User: The target is a polyketide cyclase from a Bacteroidota bacterium, possibly just one domain of it, and the design is a 94-residue minibinder.

Target sequence: MKKDINQKWFFDHTPDKVWDYLTDPKLIAEWLMESDFQPVVGHEFKFTGSGDNCIYDGIAYCKVLDVDPFKHVSYSWRTGPGNGVITVHSVVSWTLTAKDNGTELELSHTGFTDIKDADAHREGWTQLGERFVNRLNEVYQNETTNT

Starting design: GPYFFGGSILWLYYKGLLTLAEIGEELLKIVDAAGDDAKFFNKLLNHLEALAAEVDNPEVSKRVKELKKMKDPGSKESRKKMKEILELIIKINQ

Backbone model:
């Protein structure tokens, strides 16, 4: 059983374009969640989704950890059932690599202590990652990398 | 918009992430997490209603209706009743 989440996606766009979809709240909201993200180390922000399954209320409480423009961004990712209760502490890390006139994007989501939390977050990333890839790319289903 | 964690407690069940009993266990762990906060309790009650509907058991449904009629959401008594219902759900679905 794996508690770490590692996924790779390929985009037919330059790192500049993909970076904007990771760091501009308007573009992030098109595929992930509404947020007050800023690419500034130490900035505290939230991702706010519209769903709530009670174990996770749809809010991720975050703090920016590392920023290397067009290459890497990471932040803490704390989730729970709501009302300020935090039951999961983790870290999301995005790494961009220019490849073949496009961009390979790596997601690393680590720090889970319970496999159920990792599995639930993996499902969320898989669903929204497909939306992200489909939104920015022409369909190339045979080259989409999942799990 | 999109639902990172799904739109209901049943998302966990439909995706095969948790069984109905395991969902009951997770809810049971958090009944007291916000003390006597009525808003948090009422949110849990909405989720309990969805879970109870999927379980589809007359005794569970009856007890959920009784809990909804109590005037003191988030009280010790209300949380105790909720825990008893969750324990019944867990037992039925093991």
């Amino acid at each position: 059983m794996k508690k770490d989440i590692n996924q790779k996606w390929f985009f037919d766009h330059t790192p500049d374009k993909v970076w904007d979809y990771l760091t501009d709240p308007k573009l992030i909201a098109e595929w992930l969640m509404e947020s007050d993200f800023q690419p500034v180390v130490g900035h505290e922000f939230k991702f706010t989704g519209s769903g709530d399954n009670c174990i996770y209320d749809g809010i991720a409480y975050c703090k920016v950890l590392d920023v290397d423009p067009f290459k890497h961004v990471s932040y803490s990712w704390r989730t729970g059932p709501g009302n300020g209760v935090i039951t999961v502490h983790s870290v999301v890390s995005w790494t961009l690599t220019a490849k073949d006139n496009g961009t390979e994007l790596e997601l690393s989501h680590t720090g889970f202590t319970d496999i159920k939390d990792a599995d639930a977050h993996r499902e969320g990333w898989t669903q929204l990652g497909e939306r992200f890839v489909n939104r920015l790319n022409e369909v190339y289903q045979n080259e989409t990398t999942n799990t | 918009g999109p639902y990172f964690f799904g739109g209901s407690i049943l998302w966990l069940y439909y995706k095969g992430l948790l069984t109905l009993a395991e969902i009951g266990e997770e809810l049971l762990k958090i009944v007291d997490a916000a003390g006597d906060d009525a808003k948090f309790f009422n949110k849990l009650l909405n989720h309990l209603e969805a879970l109870a509907a999927e379980v589809d058991n007359p005794e569970v449904s009856k007890r959920v209706k009784e809990l909804k009629k109590m005037k003191d959401p988030g009280s010790k008594e209300s949380r105790k009743k909720m825990k008893e219902i969750l324990e019944l759900i867990i037992k039925i679905n093991q």

How does the design sit?

Advisor: All structures and binding outcomes here are computed, not measured. The binder's opening loop sets F4 among the target's L32, M33, W77, H121, G124, W125 and L128, with F5 beside it. Binder helix 1 and the following loop meet the target helix bearing K116 and E123. The binder's first three helices surround the target's D52 to I55 loop, and helices 2 and 3 also reach its P81 to V85 loop.

User: The first trial is I9M, in helix 1, where the isoleucine rests on the target's N53 and I55. Any predicted binding penalty?

Advisor: Yes, a large one. The variant has no reliable binding pose. Methionine is longer and more flexible than isoleucine, so this spot may need a compact, branched side chain.

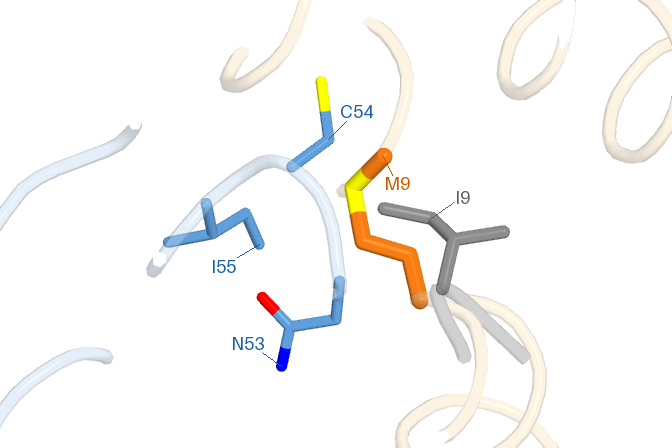
I9M near the target's N53, C54 and I55, with the old side chain gray, the new one orange and target residues blue. The close-ups each come from a single predicted structure, whose polar contacts are dashed; the discussion ignores those that don't recur across predictions.

User: In helix 2, I30 touches the target's C54 and P81. Does I30V leave predicted affinity intact?

Advisor: No, predicted affinity drops sharply. Valine keeps P81 but loses C54, and binder F4 loses target L32. With one carbon fewer, it is probably too short to span the two target loops.

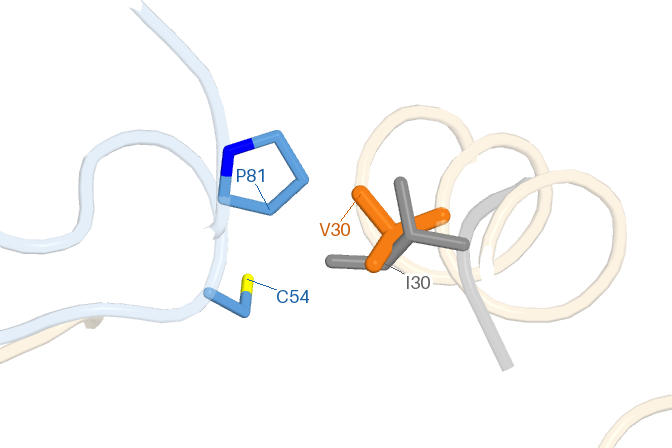
I30V with the target's C54 and P81.

User: G24, also in helix 2, has no steady target contact. Is G24A an upgrade over the running best?

Advisor: Yes, it's a predicted upgrade, and it carries forward. Alanine makes no steady contact either, and a few contacts in the binder's opening loop disappear, so the interface doesn't explain the gain. Alanine favors helices more than glycine does and may steady the fold.

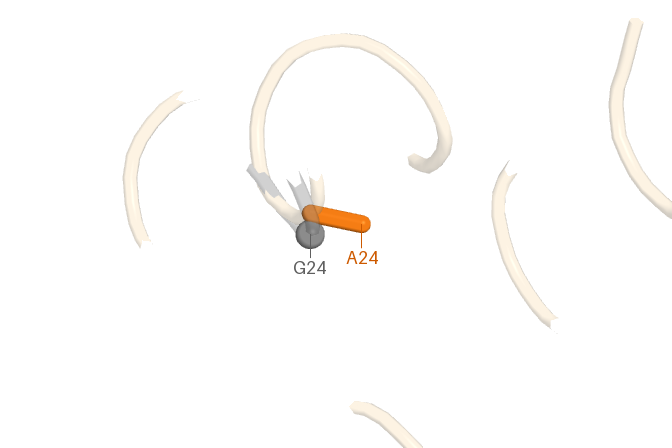
G24A, with no target residue close enough to draw.

User: G1, at the binder's tip, has no lasting hold on the target. Any predicted penalty from G1P?

Advisor: Yes, a penalty is predicted. Proline only grazes the target's S50, and the pose shifts: binder P2 gains contacts along the target helix while F4 loses M33, W77 and G124. That weaker seating of F4 may be the cost.

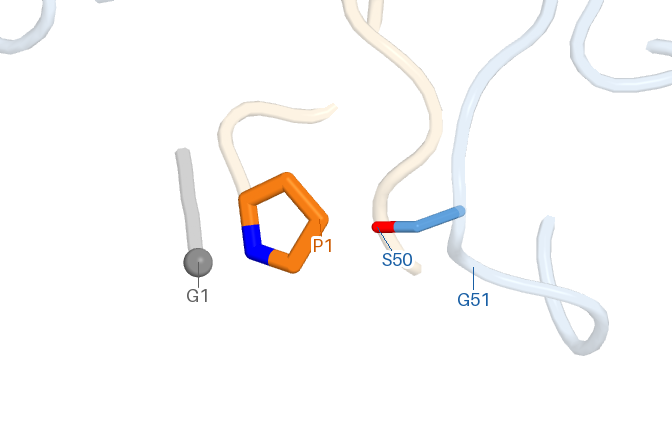
G1P near the target's S50 and G51, with the old binder laid onto the new pose.

User: F40, in helix 3, lies against the target's P81 and N83. Does modelled affinity stay intact with F40Y?

Advisor: Modelled affinity actually increases, so Y40 joins the running best. Tyrosine keeps both contacts, adds G82 and hydrogen-bonds to the backbone of P81. Its hydroxyl likely suits the exposed backbone of this target loop while the ring preserves the packing.

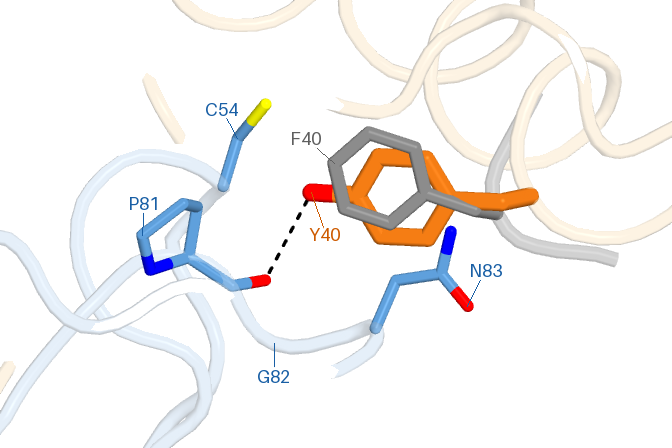
F40Y with the target's C54, P81, G82 and N83.

User: K15, in helix 1, forms a salt bridge with the target's E123. Is K15E an upgrade for predicted binding?

Advisor: No, it's a steep predicted downgrade, with no dependable pose. Reversing the charge presumably turns attraction to E123 into repulsion.

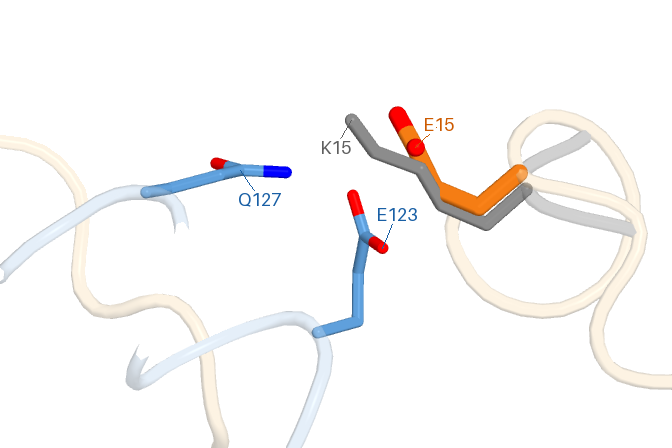
K15E with the target's E123 and Q127.

User: G1P comes up again, now with A24 and Y40 in place and G1 still free of steady contacts. Any predicted penalty here?

Advisor: None is predicted, and no bonus either, so G1 stays. Proline makes no steady contact, and a backbone hydrogen bond to the target's N53 passes from binder G6 to F5. The earlier penalty may therefore reflect that shifted pose more than proline itself.

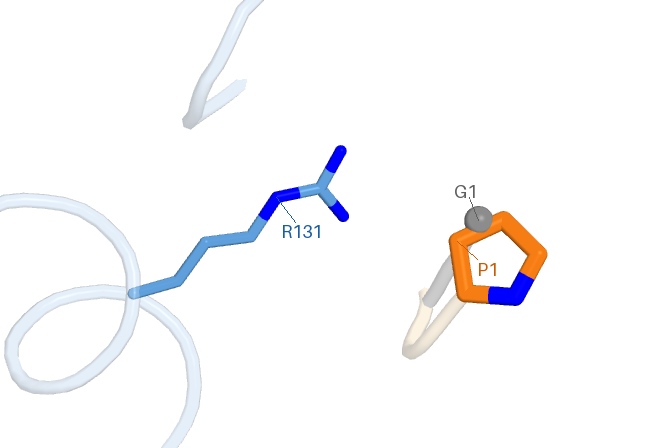
G1P near the target's R131.

User: Next is G1E+Y3W+L17F+A33F. G1 has no steady partner, Y3 touches the target's G49, S50 and G51, L17 its D119, and A33 its V85. Is predicted affinity intact?

Advisor: No, it falls a long way in the prediction. E1 stays free, W3 meets the target's M33, G49 and G58, F17 adds E123, and F33 adds P81. Meanwhile binder F4 loses M33. The bulky rings may disturb the fit, but no single replacement can be blamed.

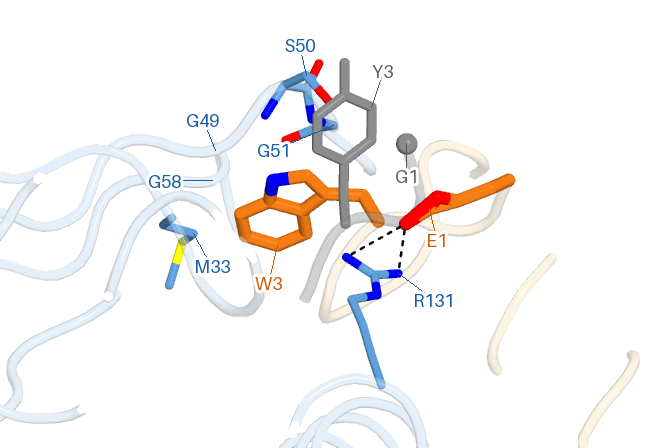
Y3W and G1E with the target's M33, G49, S50, G51, G58 and R131.

User: Take F4D+F5M+L17Q+E26F. F4 fills its largely hydrophobic pocket, F5 touches the target's Y56 and H121, L17 its D119, and E26 its I55 and K116, the latter through a salt bridge. Is this an upgrade over the running best?

Advisor: No, it's a major computed downgrade, and no convincing pose emerges. Putting a charge in the F4 pocket is a likely cause, though losing the F5 ring or the salt bridge could also contribute.

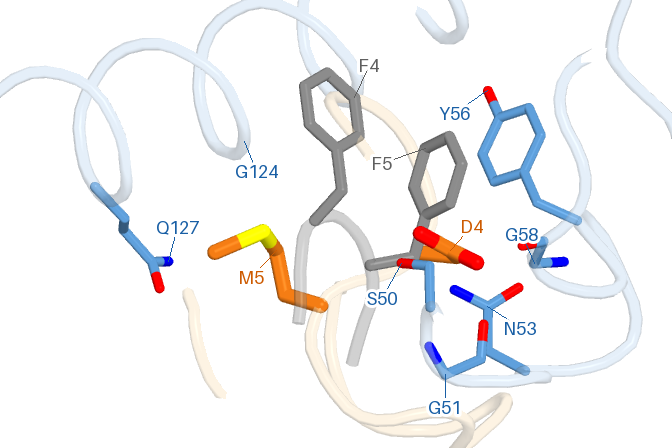
F4D and F5M laid onto the earlier design's pose, near the target's S50, N53, Y56 and G124.

User: I30 now touches the target's C54, I55 and P81. Any predicted binding penalty from I30L?

Advisor: Yes, the prediction shows a penalty. Leucine keeps C54 and P81 but loses I55, and binder Y40 loses its hydrogen bond to P81. Leucine matches isoleucine in size but branches farther out, so together with valine it suggests that both length and shape matter.

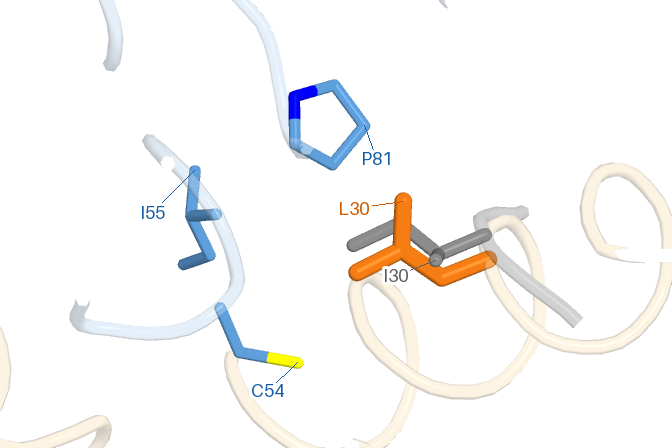
I30L with the target's C54, I55 and P81.

User: Now F4Q+L12V+E26D+K43L. F4 sits in its pocket, L12 touches the target's I55 and A120, and E26 and K43 form salt bridges with its K116 and D52. Does expected affinity stay intact?

Advisor: No, expected affinity drops steeply, and the pose becomes unreliable. The pocket gets a polar side chain, two other residues shorten, and the charge facing D52 disappears. Any of these could contribute.

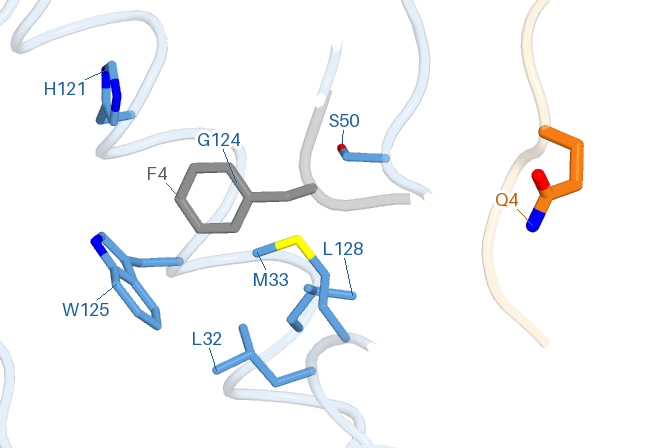
F4Q laid onto the earlier design's pose, among the target's L32, M33, H121, W125 and L128.

User: K43, in helix 3, both lies against the target's D52 and pairs with its charge. Is K43R an upgrade?

Advisor: No, it's a predicted downgrade. Arginine keeps the salt bridge and hydrogen-bonds to the target's P81 backbone, but it no longer packs against D52, and binder A34 loses target N83. Its broader tip may fit less well between these loops, despite the matching charge.

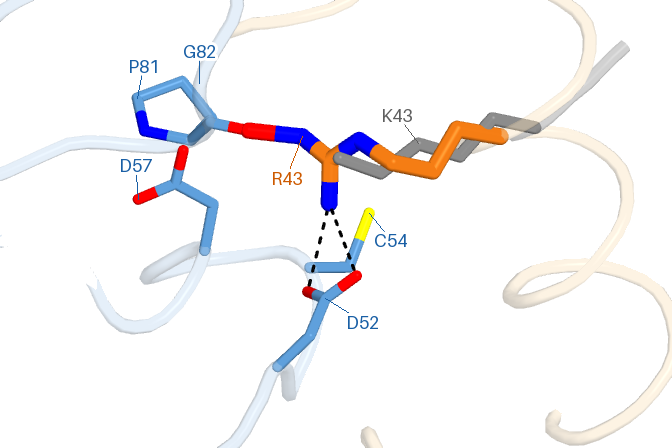
K43R with the target's D52, C54, D57, P81 and G82.

User: Next is Y3P+L17I+A33L+E77K. Y3 touches the target's G49 to G51, L17 its D119, and A33 its V85, while E77, in helix 5, has no steady contact. Any predicted penalty?

Advisor: None; the prediction is a bonus, and all four carry forward. P3 keeps only the target's S50, I17 adds A120, and L33 adds P81 and a backbone hydrogen bond to N83. K77 stays off the interface. Aliphatic side chains may suit 17 and 33 better than the earlier rings, but the credit can't be divided.

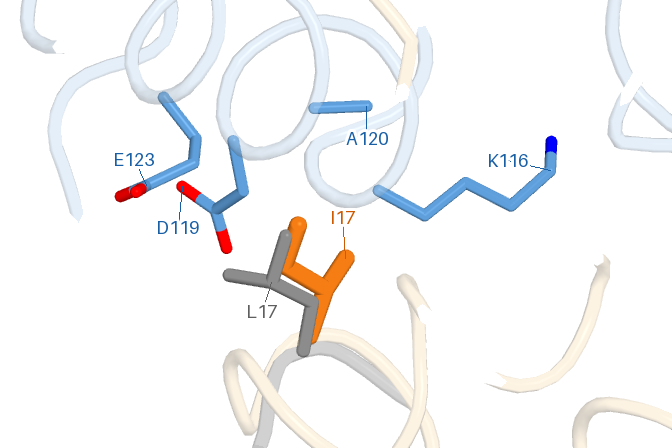
L17I with the target's K116, D119, A120 and E123.

User: L18, in the loop after helix 1, leans on the target's K116. Does L18M leave modelled affinity intact?

Advisor: No, modelled affinity drops. Methionine keeps K116 and adds I55, but binder F4 loses the target's W77, H121 and G124. The longer side chain may nudge the binder enough to loosen its main anchor.

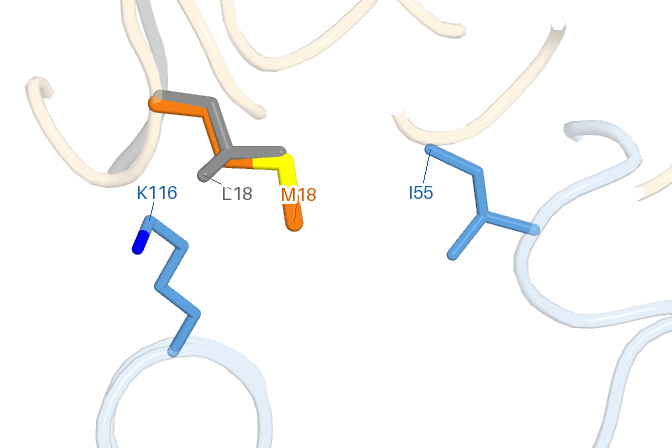
L18M with the target's I55 and K116.

User: In helix 2, E26 touches the target's I55 and forms a salt bridge with K116, while L27 touches its C54. Is E26Y+L27M an upgrade over the running best?

Advisor: No, it's a computed downgrade. Y26 keeps I55 but loses K116. M27 still meets C54, though binder L44 no longer does. The missing salt bridge is a plausible cause, but methionine's share is unknown.

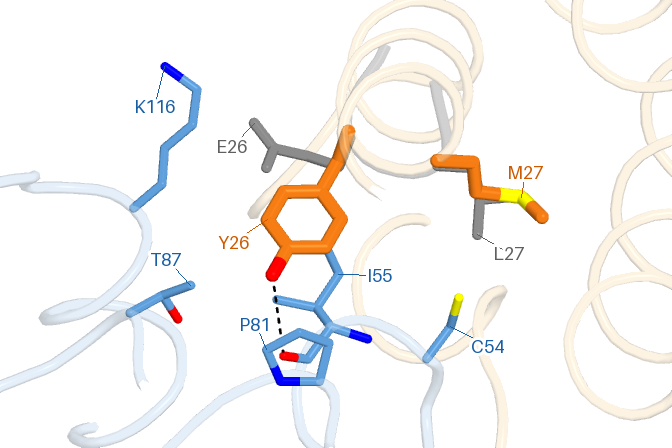
E26Y and L27M with the target's C54, I55, P81, T87 and K116.

User: K43 currently touches the target's C54 and keeps its salt bridge with D52. Any predicted penalty from K43L alone?

Advisor: Yes, a heavy one is predicted, with no trustworthy pose. Leucine can't pair with D52. Given the milder loss with arginine, this position seems to need positive charge first and lysine's slender shape second.

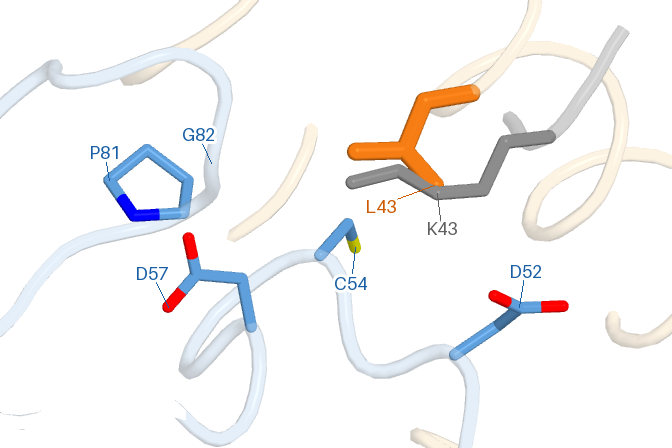
K43L with the target's D52, C54, D57, P81 and G82.

User: P2 just brushes the target's Q127, L128 and R131. Does P2W leave predicted affinity intact?

Advisor: Yes, predicted affinity is about the same, and P2 stays. Tryptophan settles against L128 and R131, while binder F5 trades target T79 for A120. This edge of the interface may be too exposed for extra packing to pay.

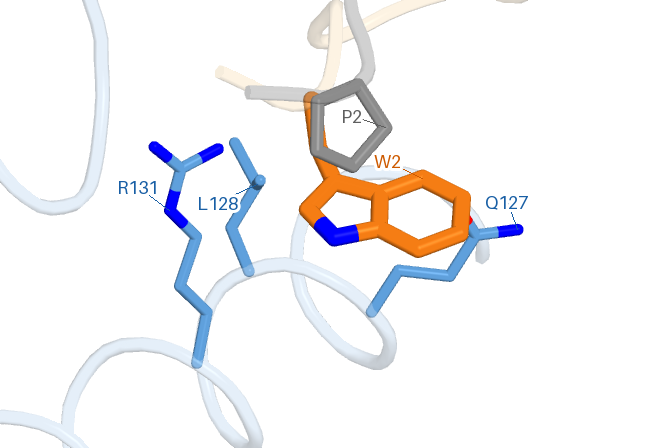
P2W with the target's Q127, L128 and R131.

User: Consider I9V+H47Q. I9 touches the target's I55. H47, in helix 3, touches its N53 and C54 and hydrogen-bonds to the D52 backbone. Is this an upgrade?

Advisor: Yes, it's a predicted upgrade, and both are kept. V9 meets N53 and I55, and Q47 keeps N53 and C54 without the hydrogen bond. Binder L12 and L27 lose their contacts with that loop. Valine fits the idea that position 9 prefers compact branching, but either replacement could be responsible.

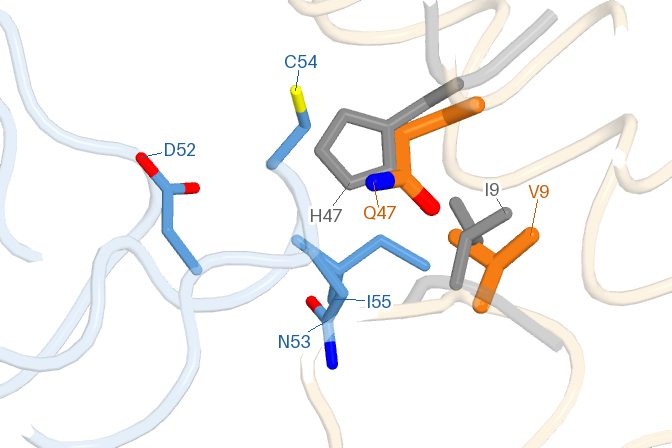
H47Q and I9V with the target's D52, N53, C54 and I55.

User: Which design is best overall?

Advisor: That last one, which carries Y3P+I9V+L17I+G24A+A33L+F40Y+H47Q+E77K. Its predicted binding is far better than the start's, and its modelled interface is confident.

Final design: GPPFFGGSVLWLYYKGILTLAEIAEELLKIVDLAGDDAKYFNKLLNQLEALAAEVDNPEVSKRVKELKKMKDPGSKKSRKKMKEILELIIKINQ

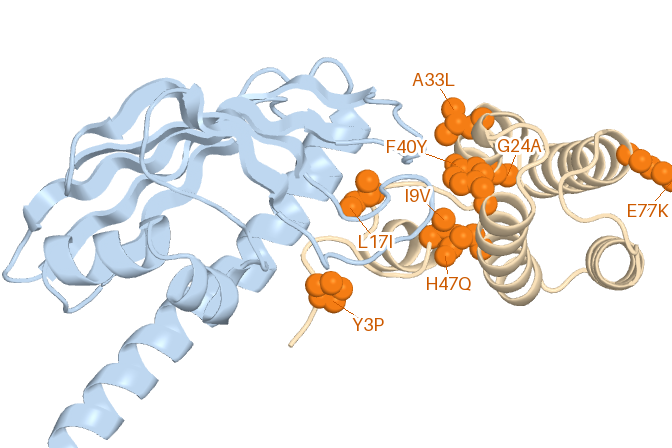
The final complex, with the target pale blue, the binder pale orange and side chains that differ from the start as orange spheres.

User: What does this target want from a binder?

Advisor: The predictions favor keeping binder F4 in the pocket around the target's W77 and W125, with F5 beside Y56 and H121, though both were only replaced in groups. They favor lysine at binder 15 for target E123, lysine at 43 for D52 and, less certainly, glutamate at 26 for K116.

Around the target's N53 to I55 and P81, they favor closely fitted, branched side chains: valine or isoleucine at binder 9 and isoleucine at 30. Leucine suits 18, against target K116. Alanine helps at 24, as does tyrosine at 40, although neither is among the final design's steady contacts. Binder I17, L33 and Q47 belong to successful combinations, with their own contributions unresolved.

The predictions argue against breaking the salt bridges, putting polar residues at binder 4, using methionine at 9 or 18, and gaining peripheral contacts at the expense of F4's seat in its pocket.